# Mutating a minibinder against an ARMT1-like domain

The target was the damage-control phosphatase ARMT1-like metal-binding domain-containing protein from Oscillospiraceae.

Target sequence: MLMHHACMLCNLNQVYRVIRLLDMDEEEELRLSVKRSEDPLCGALRLAAAGNQIDFAGSREVRFVMEEVYHRMNGMLAVDDSGQLFKDLKDAKSVLYIGDNCGEIVLDKLFIEEIRKQYPDLSVTYGVRGEPIVNDVTILDARMTGMERVAEVIENGSGALGTVLSDTSLQFRNVFEKADVIISKGQGNFESLSECTDKNIYHLMMVKCERIAGILKAPVGELICCHGVR

Starting binder: GVPMVEKEIEEFRKTANSILNKGRKGMPLEEVKAMLKPLARNLLAFMLDNYSIIDQNQKFQDMIAEILGAIIPYLEKKMQ

Modelled complex:
């Protein structure tokens, strides 16, 4: 196929296509992309917020995935409390990062890597579900992806959707209560944690339905980093 | 700056062509792939490190596309 003129995004897509044809480690090449971006911490945050909308592994459509990665790293958040999040992390001793879907854990790991670079004394705990629901992240997923190298991993002890604190283990509730900052992934956790107004929670997600779009005043499909429920 | 970026892209081109020529002359595909891996990694890093300069220069974008346009068809044909 002959293109009009090459563009930078087209060239990046084609380099990633070469990487896939060569069976190179796609996670490491994604890590390189984040590290080399203009603002790695913010870029990694945006990728984490996009979550499973980025088909990181196993897709025959790598071209679309890598174009989406670049757009998301450099795009905008429709609700953007990230500046306050980073200010809070600077002063924090501990952060609890609550995962959502297993397809997102590599992006969560890359964001945690950038957090640890910027705030090296910060204690990071990654929360996973106690029992699997088809796509939800578990301790097995954390082990397979190497999350334990960058965070302490704990199970929440629950099979409930989102994070229903009354259903979680004492261990999880203790960590949740003591965390200086909580990063919460996904709409399910946004909804289930909405009543925790006394906790310092930042929600990272894509807006997936009109009800949430109305609450956040952000269109469906947009990324958000939202402090509390606003 | 700009003169250094052009020189680096030409070196990527020379290296890629050298590797592909070895493949055409009988080097096993797995050895060609092994030689291409560091080139691909270094090209990606180079493009990201020099993003603004390359993005603003159509000649540089075209030079990079030419390199990739040589590599991808070679790999796809040999892997079919």

Nothing here was measured: all structures and effects on binding were predicted by computer.

## Mutant 1: Y51W

Relative to the starting binder, the first baseline, Y51W left the predicted association with the target about the same. In helix 2, the tyrosine had rested against target M8 and Y70. Tryptophan kept both, reached target L9 and L12, and hydrogen-bonded to Y70. The extra contacts brought no clear benefit, and the mutation was set aside.

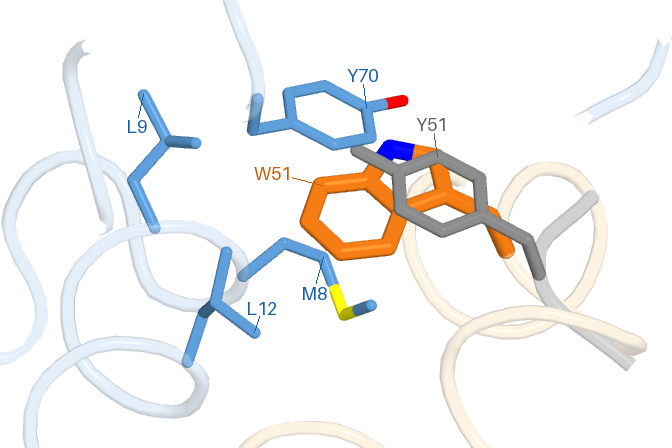
Y51W near target M8, L9, L12 and Y70, with the old side chain gray, the new one orange and target residues blue. Dashes in these pictures mark polar contacts in a single prediction; the description keeps to bonds found in a majority of the models.

## Mutant 2: K37R

With K37R in place, the complex was predicted to be about as stable as before. Both side chains lay against target L22 and M24 from helix 2, and arginine added a hydrogen bond to the L22 backbone. The two long, positive residues seemed interchangeable, and lysine stayed.

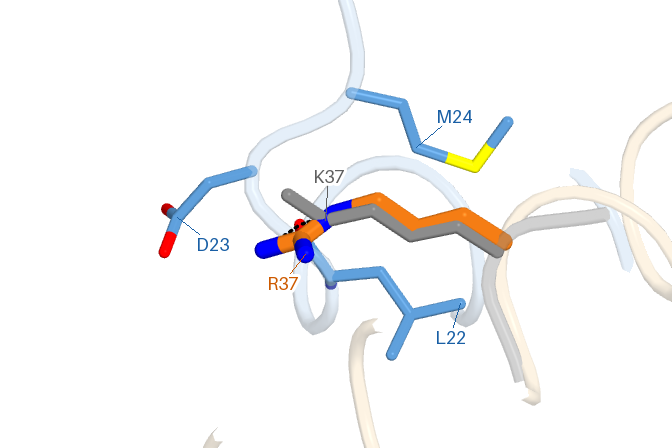
K37R beside target L22, D23 and M24.

## Mutant 3: I71L

For I71L, predicted binding stayed put. This helix 3 position touched target V18 with either isomer, suggesting that the hydrophobic contact was indifferent to where the side chain branched. The baseline kept isoleucine.

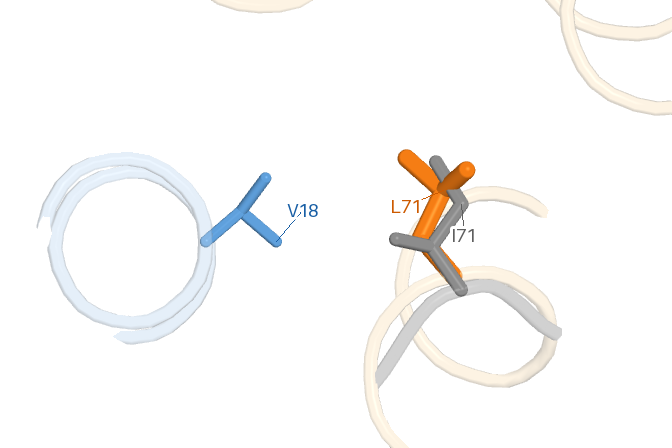
I71L next to target V18.

## Mutant 4: L48F

Engineering in L48F made the binder neither a tighter nor a looser predicted partner. The helix 2 leucine had met target S33 and R36. Phenylalanine kept S33, left R36 and reached a largely hydrophobic patch formed by target L12, M66, Y70 and M73. The ring found room without conferring an advantage, so the baseline stood.

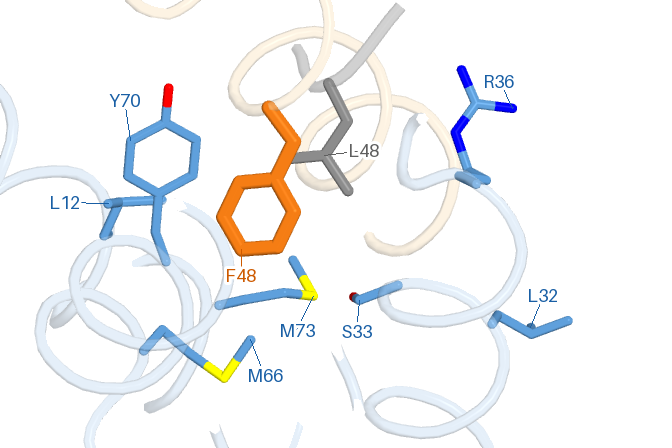
L48F among target L12, L32, S33, R36, M66, Y70 and M73.

## Mutant 5: L48I

With L48I, the modelled binder gripped the target about as well as the baseline did. Isoleucine retained only the contact with target S33. Position 48 thus appeared tolerant of different hydrophobic shapes in this background, and leucine remained.

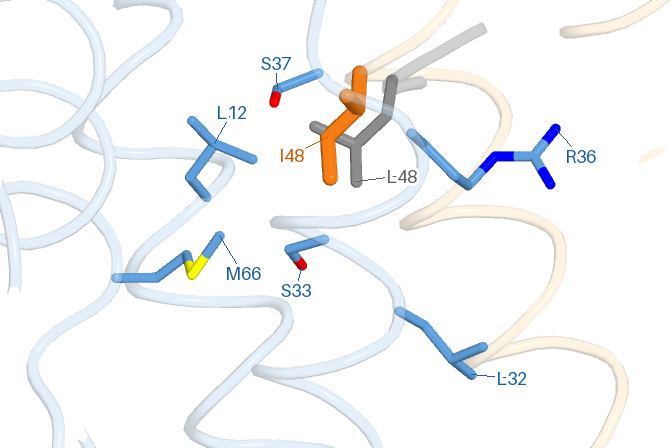
L48I with target L12, L32, S33, R36, S37 and M66.

## Mutant 6: L44W

Relative to the baseline, L44W weakened the predicted association. Leucine, in helix 2, had sat against target V15, Y16 and L32. Tryptophan held on to V15 but traded the others for target I19, S33 and M66. Its large ring may have been too bulky for the helix to seat well, and it was discarded.

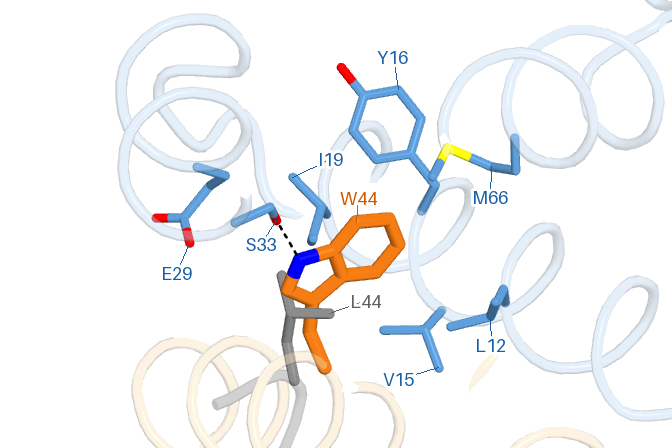
L44W amid target L12, V15, Y16, I19, E29, S33 and M66.

## Mutant 7: L48F+D49S+Q61T

Once the binder acquired L48F+D49S+Q61T, the complex was predicted to be more stable, and this became the baseline. Binder F48 spread across target L12, S33, V34, S37, M66, V69 and M73. Next door, serine gave up the aspartate's salt bridge to target R36 and only grazed target R36, S37 and E38. In helix 3, threonine lost the glutamine's hydrogen bond to the target M8 backbone but kept a backbone hydrogen bond with target N11. Binder Y51 also gained a backbone hydrogen bond with target E38.

Removing a negative charge near E38 may have helped, but no single mutation could be credited. L48F alone had been neutral, and the other two were never tested separately.

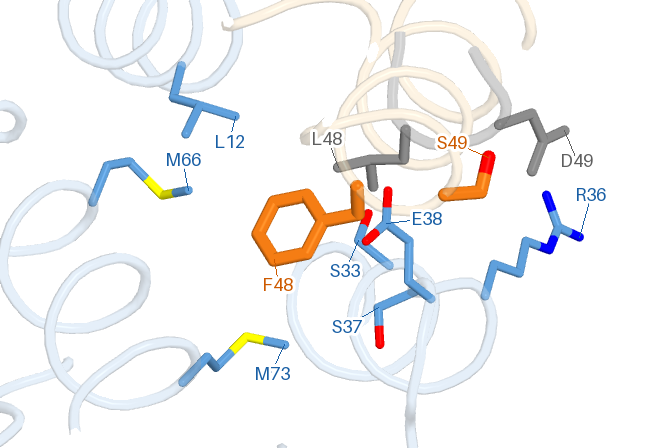
L48F and D49S with target L12, S33, R36, S37, E38, M66 and M73.

## Mutant 8: S49Y

For S49Y, predicted binding went down. Tyrosine leaned against target S37 and E38, which serine had merely brushed, but binder Y51 and S52 lost their backbone hydrogen bonds with E38, and binder F48 lost target S37. The ring probably held this target loop away from the binder. Serine was retained.

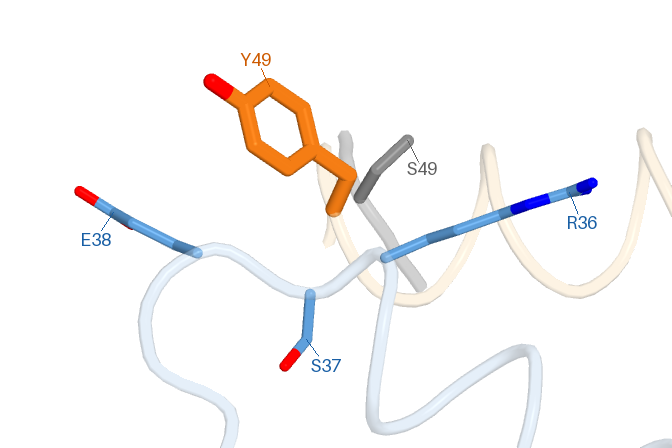
S49Y beside target R36, S37 and E38.

## Mutant 9: D55N

Introducing D55N left the binder an essentially unchanged partner in the prediction. Aspartate and asparagine both touched target M8 from helix 2, so the charge seemed to matter little to this contact. The baseline kept aspartate.

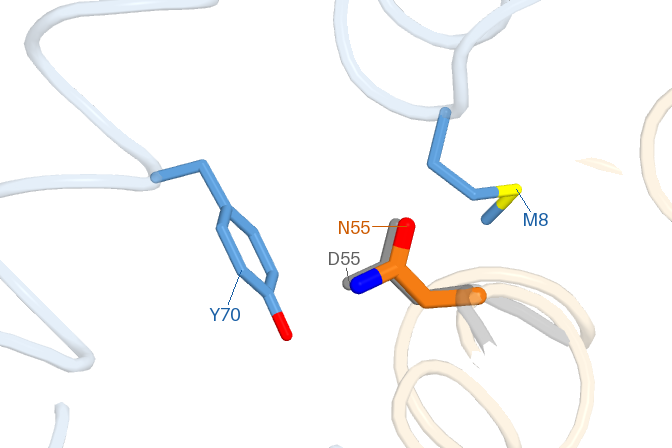
D55N near target M8 and Y70.

## Mutant 10: L44N

With L44N, the binder was predicted to grip the target better, and the mutation was carried forward. In the baseline, leucine had touched target V15, E29 and S33. Asparagine stayed against V15, reached target I19 and hydrogen-bonded to S33. Given the earlier result with tryptophan, this partly polar site seemed to favor a compact hydrogen-bonding group over hydrophobic bulk.

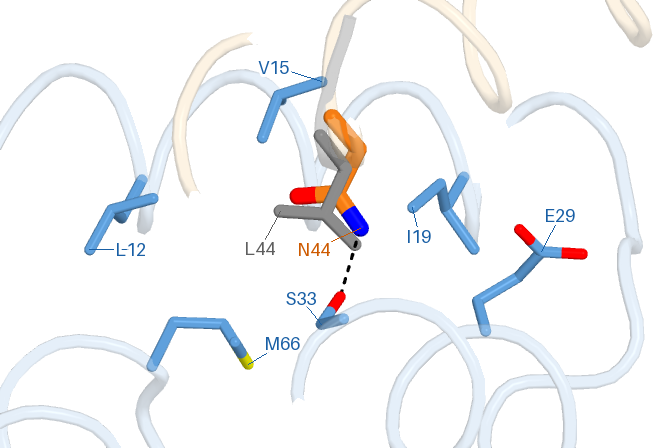
L44N among target L12, V15, I19, E29, S33 and M66.

## Mutant 11: A40Y

Relative to the new baseline, A40Y greatly weakened the predicted association. The small helix 2 alanine had nestled against target M24, whereas tyrosine left it for target V18 and L22. Those hydrophobic neighbors could suit a ring chemically, so the likelier problem was lack of space. Alanine stayed.

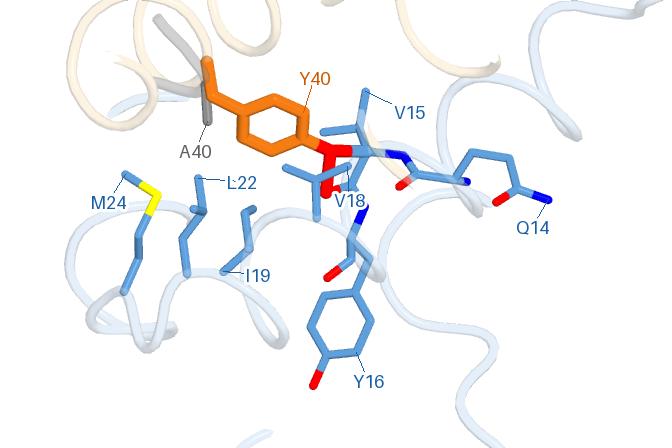
A40Y with target Q14, V15, Y16, V18, I19, L22 and M24.

## Mutant 12: I54E

With I54E in place, the modelled complex was far less stable. Isoleucine, in helix 2, had lain against target M8, while glutamate found no consistent partner. Binder N44, F48 and Y51 also lost touch with target I19, S37 and L12, respectively. Swapping a hydrophobic group for a charge apparently unsettled the helix well beyond this site, and the mutation was dropped.

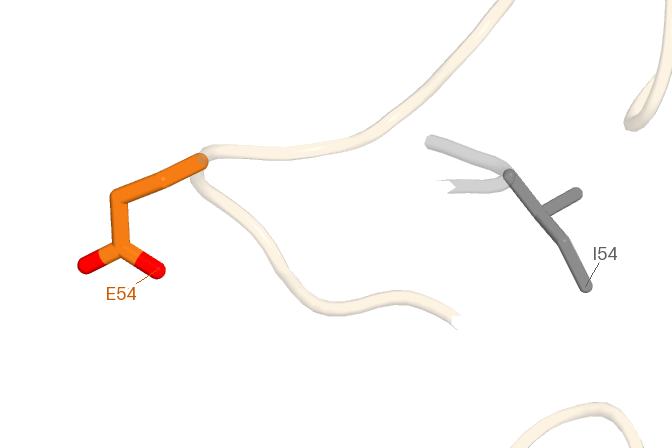
I54E, with the old binder overlaid on the new pose and no target residue near enough to be drawn.

## Mutant 13: Y51W

For Y51W on this baseline, predicted binding went up, and the mutant became the next baseline. Tryptophan preserved the tyrosine's contacts with target M8, L12 and Y70 and its backbone hydrogen bond with target E38. It also reached target M73 and hydrogen-bonded to target N74. Elsewhere, binder N44 gained a hydrogen bond to target Y16, and binder A45 a backbone one with target S33.

The same mutation had been neutral in the starting binder. The intervening changes may have positioned the larger ring to reach M73 and N74, which is a reason to retest neutral mutations as a design evolves.

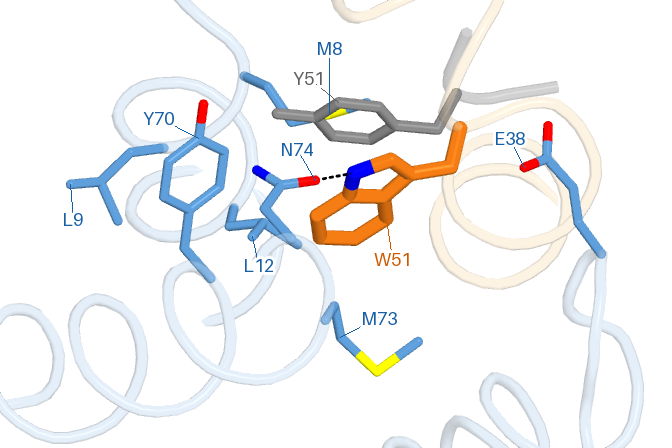
Y51W among target M8, L9, L12, E38, Y70, M73 and N74.

## Mutant 14: A45H

Engineering in A45H made the binder a much looser predicted partner. Alanine had touched target R36 while its backbone hydrogen-bonded to target S33. Histidine touched target L32 and R36 but lost that bond, and binder F48 slipped off target L30 and V34. The ring likely prevented helix 2 from approaching closely, so alanine was kept.

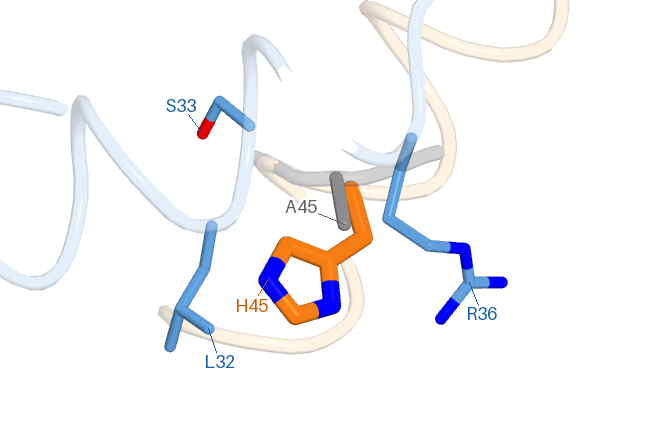
A45H beside target L32, S33 and R36.

## Mutant 15: R41V

With R41V, the modelled binder gripped the target far worse. The helix 2 arginine had lain along target L32 and formed a salt bridge with target E29. Valine touched target M24, L32 and S33 but could not pair with a charge, and binder A45 lost its backbone hydrogen bond with S33. The salt bridge probably helped to anchor this stretch, and arginine remained.

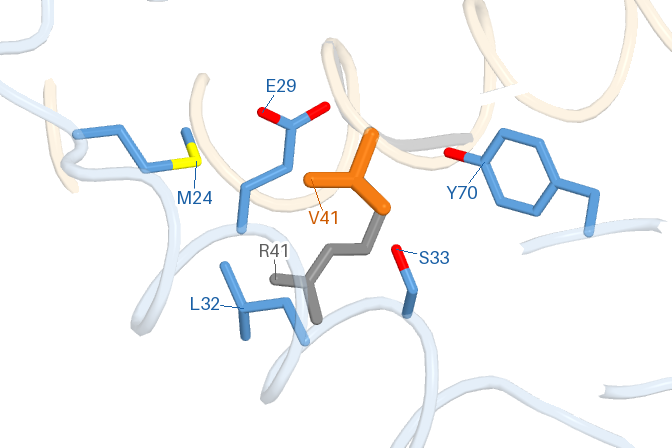
R41V with target M24, E29, L32, S33 and Y70, the old binder overlaid on the new pose.

## Mutant 16: L68H

Relative to the baseline, L68H did not appreciably alter the predicted association. Histidine kept the helix 3 leucine's contacts with target N11, Q14 and V15 and added a hydrogen bond to N11. This mixed polar and hydrophobic surface seemed to accept either residue, and leucine stayed.

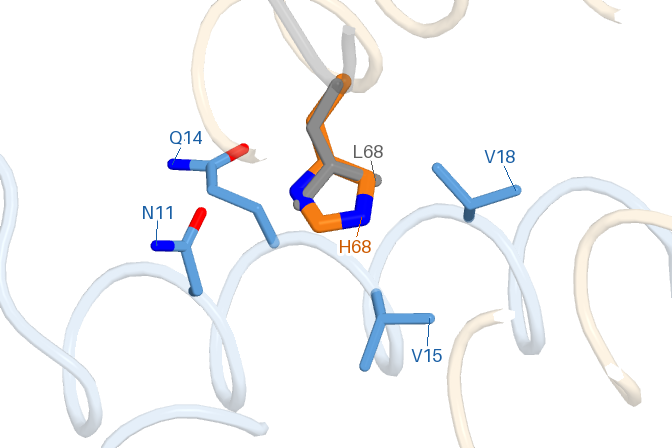
L68H near target N11, Q14, V15 and V18.

## Mutant 17: S49G

With S49G in place, the complex was predicted to be less stable. In this baseline, serine hydrogen-bonded to the backbone of target R36, whereas glycine only skimmed target R36, S37 and E38. Glycine also tends to destabilize helices. Since tyrosine had fared worse too, the position appeared to want a small polar side chain, and serine was kept.

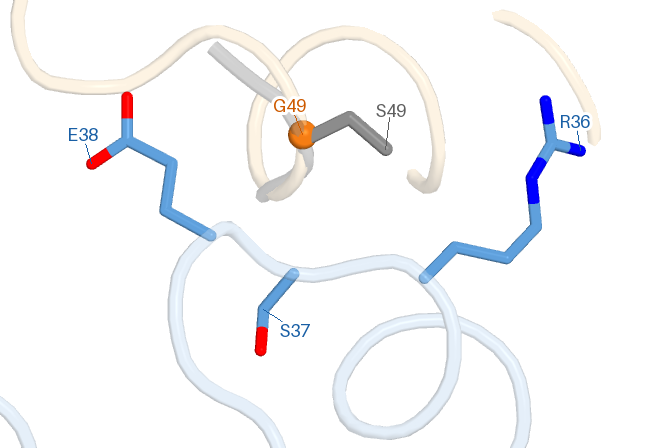
S49G beside target R36, S37 and E38.

## The final design

The best design was mutant 13, carrying L44N+L48F+D49S+Y51W+Q61T. Its predicted binding was far better than that of the starting binder, and its interface was modelled with confidence.

Final binder: GVPMVEKEIEEFRKTANSILNKGRKGMPLEEVKAMLKPLARNLNAFMFSNWSIIDQNQKFTDMIAEILGAIIPYLEKKMQ

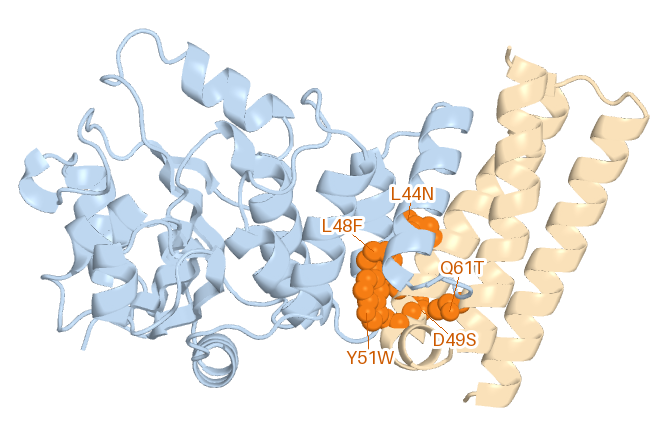
The whole final complex, with the target pale blue, the binder pale orange and side chains that differ from the start as orange spheres.

## What this target wants from a binder

The predictions favored a closely seated helix 2 with hydrophobic side chains toward its end: binder W51 against target M8, L12, Y70, M73 and N74, and binder I54 against M8. Binder F48 covered the neighboring patch around target L12, V69 and M73, though it helped only as part of a combination, if at all.

The favored polar residues were binder R41 to pair with target E29, a compact N44 to hydrogen-bond with target Y16 and S33, and a small S49 to meet the target R36 backbone. Binder positions 40 and 45 did better as alanine than with the rings tried.

Helix 3 completed the modelled interface, with binder Q58, T61 and D62 bonding to the target A6 backbone, binder L68, I71, I72 and L75 lining the target helix from N11 to L22, and binder E76 pairing with target R17. Much of that face went untested, but the substitutions at binder 68 and 71 were tolerated, as were those at 37 and 55 in helix 2.

The predictions disfavored bulky rings at binder positions 40, 44, 45 and 49, glycine at 49, a negative charge at 54 and loss of the arginine at 41. Extra contacts alone were a poor guide, and the favored designs appeared to be those that left helix 2 close enough to form its backbone hydrogen bonds with the target.